Student: What surface does this nanobody cover on its target, a DUF1697 domain-containing protein?
Target: MKSYIALLRGINISGKNKIIMSELKASFVELGYSEVSTYLNSGNVVFLSDVDDSKVISNTIRLMIKKQFELEIPVFIISQEELKDILNNAPNWWGDNNKEIYDNLIFMFPDLSYGEFYDEVGNPKEEYEKVYHYKNAIFWSFSRKDYKKTNWWSKTASSNVSDKITIRTANTVRKIVGMR
Starting nanobody: QVQLVESGGGPVEAGGSLRLSCAASGRTFSRYTMAWFRQAPGKEREFLSVLRWDGFSYSIADSVKGRFTMSRDPAKITVYLQMNGLKPEDTAVYYCAATNFGLPEEFDSSDTYFDWGQGTQVTVSS

This is the structural model for those sequences.
Amino acid sequence: MKSYIALLRGINISGKNKIIMSELKASFVELGYSEVSTYLNSGNVVFLSDVDDSKVISNTIRLMIKKQFELEIPVFIISQEELKDILNNAPNWWGDNNKEIYDNLIFMFPDLSYGEFYDEVGNPKEEYEKVYHYKNAIFWSFSRKDYKKTNWWSKTASSNVSDKITIRTANTVRKIVGMR
Amino acid sequence: QVQLVESGGGPVEAGGSLRLSCAASGRTFSRYTMAWFRQAPGKEREFLSVLRWDGFSYSIADSVKGRFTMSRDPAKITVYLQMNGLKPEDTAVYYCAATNFGLPEEFDSSDTYFDWGQGTQVTVSS
Repeated sequence: MKSYIALLRGINISGKNKIIMSELKASFVELGYSEVSTYLNSGNVVFLSDVDDSKVISNTIRLMIKKQFELEIPVFIISQEELKDILNNAPNWWGDNNKEIYDNLIFMFPDLSYGEFYDEVGNPKEEYEKVYHYKNAIFWSFSRKDYKKTNWWSKTASSNVSDKITIRTANTVRKIVGMR
Repeated sequence: QVQLVESGGGPVEAGGSLRLSCAASGRTFSRYTMAWFRQAPGKEREFLSVLRWDGFSYSIADSVKGRFTMSRDPAKITVYLQMNGLKPEDTAVYYCAATNFGLPEEFDSSDTYFDWGQGTQVTVSS
């Protein structure tokens, strides 16, 4: 069995895509996953799987959500081991627990390449934001006071790629990478 | 920079109601996302509810759904928490929080909010 993390996109916001975490957890158990834990109502799920194929896991969960909750929810799947590797390769400016800095990790779904992402959102404004691409993730940081001056603040939310990514803070990913 | 001031806390008997308010002051952004949290003695801070500046993006924690309602004054940056059917387990310090930036998948993380009020005590007697 291998430990996986599911990141659900766009649930429990504005009374839309309502999923009760206890029901989601029970549904994961019914799929045959074990040691299922959730973190936050935004859909961070840690679990053990016999299946060692992130595409199969992602599709299995997506179809279960469609059947049981009648929702079309994008599901990003990564192993805990792969997330540890990503975090071990964080640039030195990322994740310092500075209350004046937003430290984010952008996950790109399998059907989106970094090149396609970059073509859609454009260059980061290097004076105001820092980015670093590693595998299927992008480290992205900016100061609290400068958020409106960044390019990626608006572009990640409103571009054609916004439904092919999901974003978490450094504190959230550090929590879920260590959960069992 | 925003100053947040909570009011309306106090002692209340079980089954009773309270209405908390949170007023924002100072030179502020026109667009805040505002949230309510609470912290009981010896426990971690718990998310209760969030409301975006536009009034349409709303969420409430399952633990208080049906008893607590968050609302805002459409003319002001003021939010309310109506608390009905109060229980001794609701005894906590209640905090108002605000942010001018928030990721949709981080709305119930306390780290999303940069501005916090001092808190108001709610004490529910049995």

Tutor: With both chains numbered sequentially, it covers the target's loops around I13 and N41, a strand bearing I167 and R168, and an aromatic patch of Y102, F142, Y147 and W153. The binder's CDR3 makes most of the contacts. All structures and outcomes here are computed, not measured.

Student: Briefly, what do T99->V and P104->L in CDR3 do to binding?

Tutor: They improve it, as predicted, and become the incumbent. V99 trades a hydrogen bond to target Y102 for packing against Y147 and W153, while L104 rests on target I13, which proline only grazed. Both suit greasy surfaces, but neither earns sole credit.

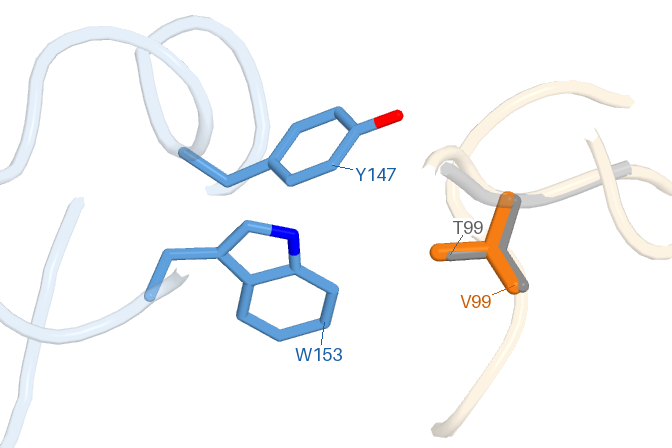
T99->V by target Y147 and W153, with the old binder overlaid on the new pose: old side chain gray, new orange, target residues blue. The close-ups each come from a single predicted structure, whose polar contacts are dashed; the text goes by what most predictions agree on, which may be fewer bonds.

Student: Consider E106->K with F114->I in CDR3. Do they raise, lower or preserve binding?

Tutor: They lower predicted binding sharply, and the model cannot place the binder reliably. E106 hydrogen-bonded to target T169 and T172, and F114 filled the aromatic patch. Reversing a charge beside target R168 or losing the ring could each be costly.

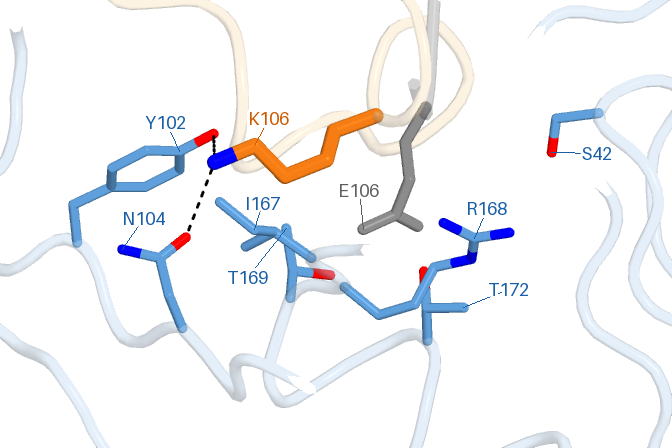
E106->K near target R168, T169 and T172.

Student: Is N100->E in CDR3 enhancing, neutral or detrimental?

Tutor: Enhancing, by prediction, so it joins the incumbent. Glutamate keeps the backbone hydrogen bonds to target Y147 and W153 and adds a salt bridge with K148, the likely source of the gain.

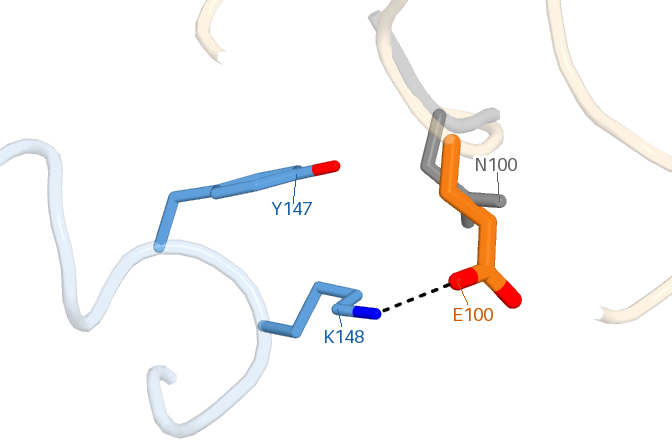
N100->E beside target Y147 and K148.

Student: Would E105->Y in CDR3 disrupt binding?

Tutor: Yes, predicted binding is severely disrupted. Tyrosine lies against target T166 and I167 but loses glutamate's hydrogen bonds to them and its salt bridge with R168. Packing apparently cannot replace those polar links.

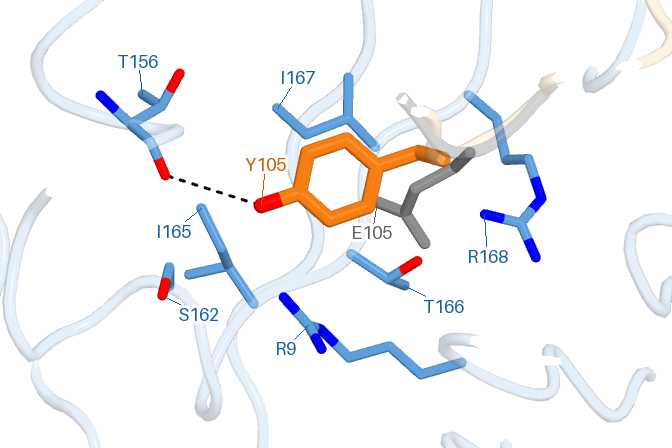
E105->Y by target T166, I167 and R168.

Student: What about E100->W and D111->E in CDR3?

Tutor: They improve predicted binding and are carried forward. W100 gives up the salt bridge to target K148 but adds packing on W153, so charge is not essential there. The longer E111 loses a salt bridge to target R144, keeps its hydrogen bond to N171 and reaches T169. Their separate shares are unknown.

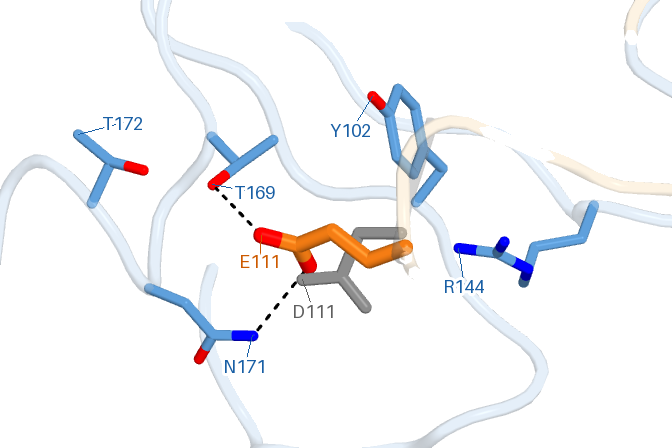
D111->E among target R144, T169 and N171.

Student: Do G102->D and E111->Q in CDR3 raise, lower or preserve binding?

Tutor: They lower it greatly in the model. Q111 keeps its bond to target N171 but loses T169. Binder D102, like glycine, only brushes target W153 and A157, so contacts say little here, though it might strain the loop.

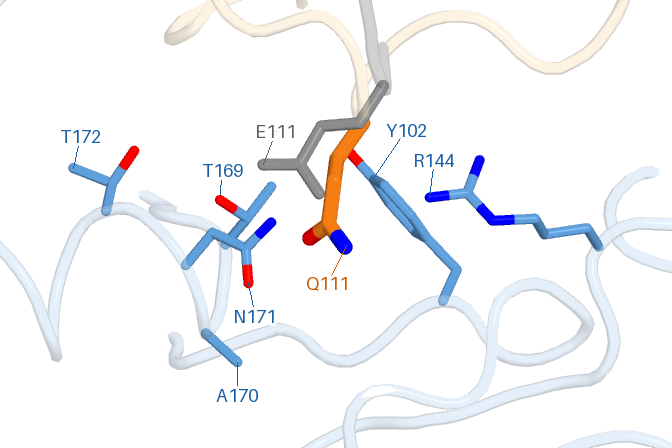
E111->Q near target T169 and N171.

Student: How would you classify Y32->N in CDR1 with Y58->S in CDR2?

Tutor: Neutral, by prediction, so the incumbent stays. N32 drops the hydrogen bond to target K148, which seems dispensable. S58 keeps the backbone-to-backbone bond with target I13, which needs no particular side chain.

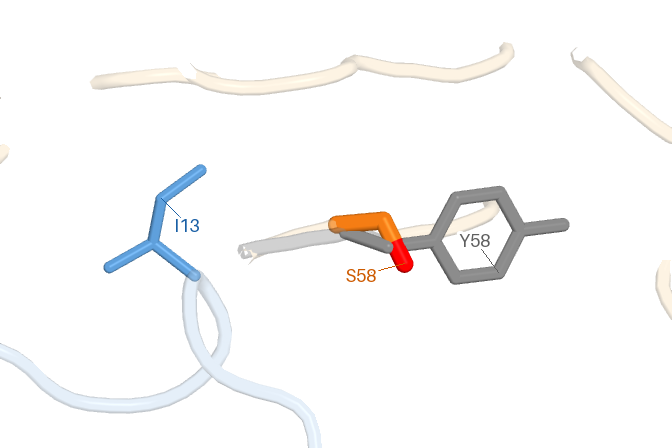
Y58->S beside target I13.

Student: Would F107->R and T112->N in CDR3 disrupt binding?

Tutor: Yes, modelled binding falls steeply. F107 nestled against target N12, I13 and N41, and of these arginine keeps only I13. New hydrogen bonds, from R107 to target S14 and from the previously marginal position 112 to target Y102, do not appear to compensate.

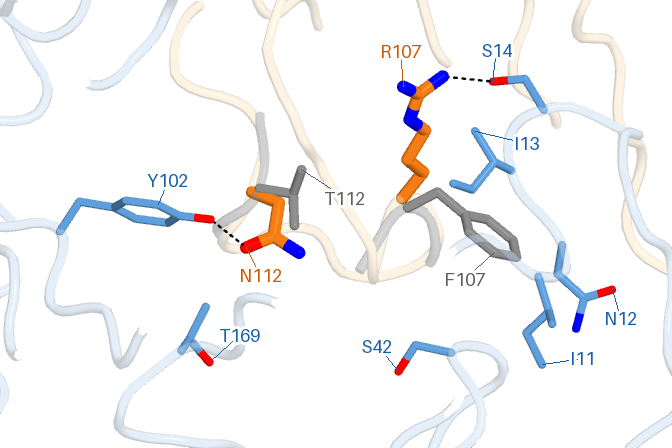
F107->R and T112->N, with target N12, I13, S14 and Y102.

Student: Briefly, F107->L with Y113->G in CDR3?

Tutor: They badly impair predicted binding, leaving no trustworthy placement. Leucine may fill the site by target I13 less well than a ring. Y113 bonded to target R144 through its backbone, and glycine may loosen that stretch. Either edit could be responsible.

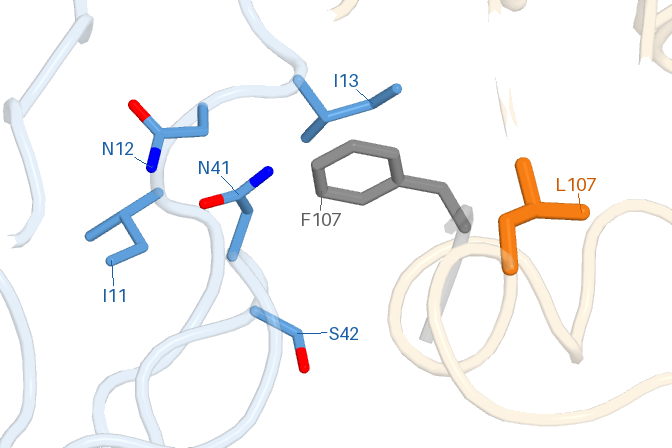
F107->L overlaid on the earlier pose, near target N12, I13 and N41.

Student: Consider V50->W in CDR2 and F101->T in CDR3. Which way does binding move?

Tutor: Far down, the prediction says. W50 touches target I13 as valine did, but small T101 abandons the ring's packing on target S154, A157 and S158. Binder S57 and S59 also lose hydrogen bonds to the I13 loop, perhaps through crowding by tryptophan.

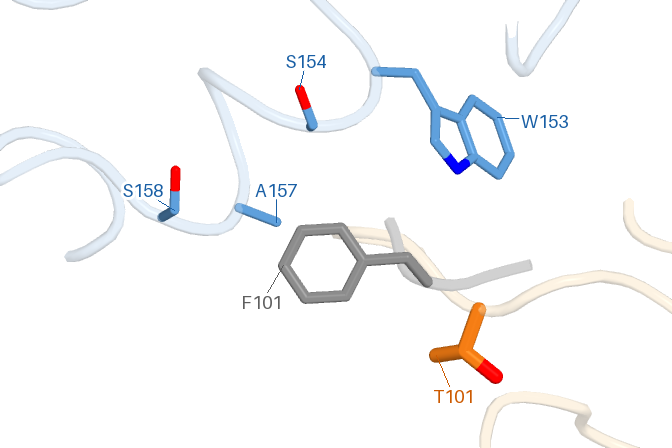
F101->T by target W153, S154, A157 and S158.

Student: Are F101->H and E111->Y in CDR3 enhancing, neutral or detrimental?

Tutor: Strongly detrimental in the model. H101 hydrogen-bonds to target W153 and T156 but leaves S154 and S158. Y111 bonds to the backbone of target I101 and D103 instead of to T169 and N171. The new bonds may be poor substitutes for the old fit.

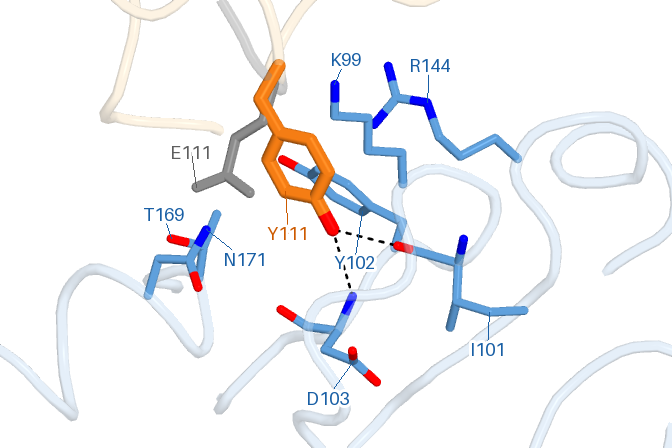
E111->Y among target I101, D103, T169 and N171.

Student: Would F114->G in CDR3 disrupt binding?

Tutor: Yes, a large loss is predicted. Phenylalanine packed against target Y102, F142, R144, Y147 and W153, whereas glycine holds no lasting contact. This lone edit suggests the ring is an anchor.

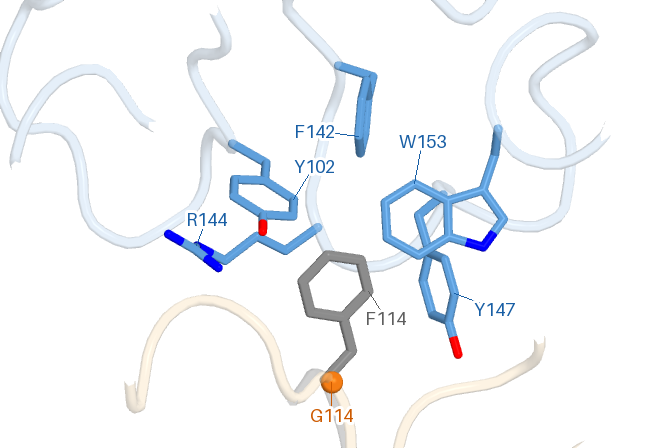
F114->G at target Y102, F142, R144, Y147 and W153.

Student: And L103->I in CDR3?

Tutor: It has essentially no predicted effect, so the incumbent stands. Isoleucine keeps target A157 and I165 and exchanges I167 for T156. This hydrophobic spot seems to accept either shape.

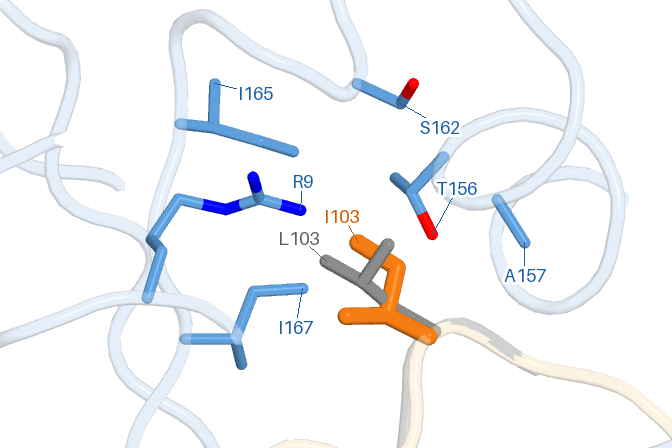
L103->I near target T156, A157, I165 and I167.

Student: Do S57->G in CDR2 and Y113->L in CDR3 raise, lower or preserve binding?

Tutor: They lower predicted binding drastically, with no dependable complex. S57 hydrogen-bonded to the backbone of target I13 and touched S14. Y113's backbone bond to target R144 doesn't explain a need for tyrosine, though the ring might brace CDR3.

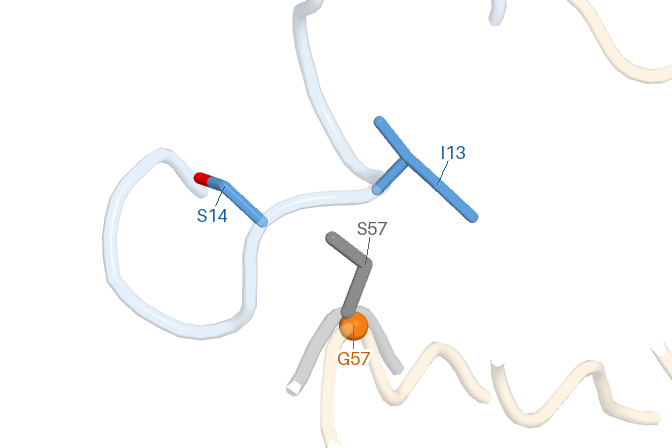
S57->G overlaid on the earlier pose, beside target I13 and S14.

Student: How does E105->Y classify on the present incumbent?

Tutor: Detrimental in prediction, though less severely than before. Tyrosine now hydrogen-bonds to target R9 and S162, but again forfeits the bonds to T166 and I167 and the salt bridge with R168, which seem to matter more.

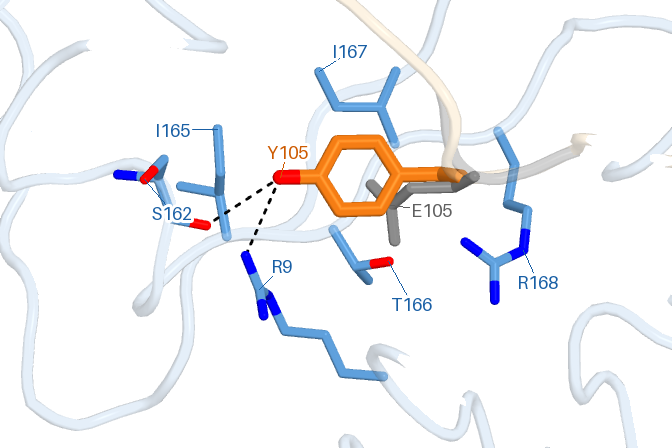
E105->Y among target R9, S162, T166, I167 and R168.

Student: Which design is best overall?

Tutor: The incumbent with V99, W100, L104 and E111, predicted to bind far better than the start, with a confidently modelled interface.
Final nanobody: QVQLVESGGGPVEAGGSLRLSCAASGRTFSRYTMAWFRQAPGKEREFLSVLRWDGFSYSIADSVKGRFTMSRDPAKITVYLQMNGLKPEDTAVYYCAAVWFGLLEEFDSSETYFDWGQGTQVTVSS

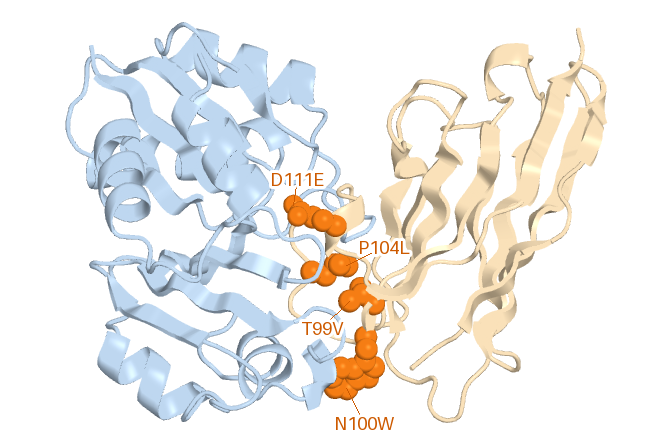
The final complex, target pale blue and binder pale orange, with side chains that differ from the start as orange spheres.

Student: So what does this target want from a binder?

Tutor: The predictions favor hydrophobic packing flanked by well-placed acids. Single edits support F114 in the target's aromatic patch and E105 beside its R168. Paired edits suggest V99 and W100 against target Y147 and W153, L104 on I13, and E111 reaching T169 and N171. They also favor, less certainly, keeping binder S57, F101, E106, F107 and Y113. Position 103 accepts leucine or isoleucine, and 32 and 58 look tolerant. Avoid stripping the packed rings or trading those glutamates away, even for new hydrogen bonds.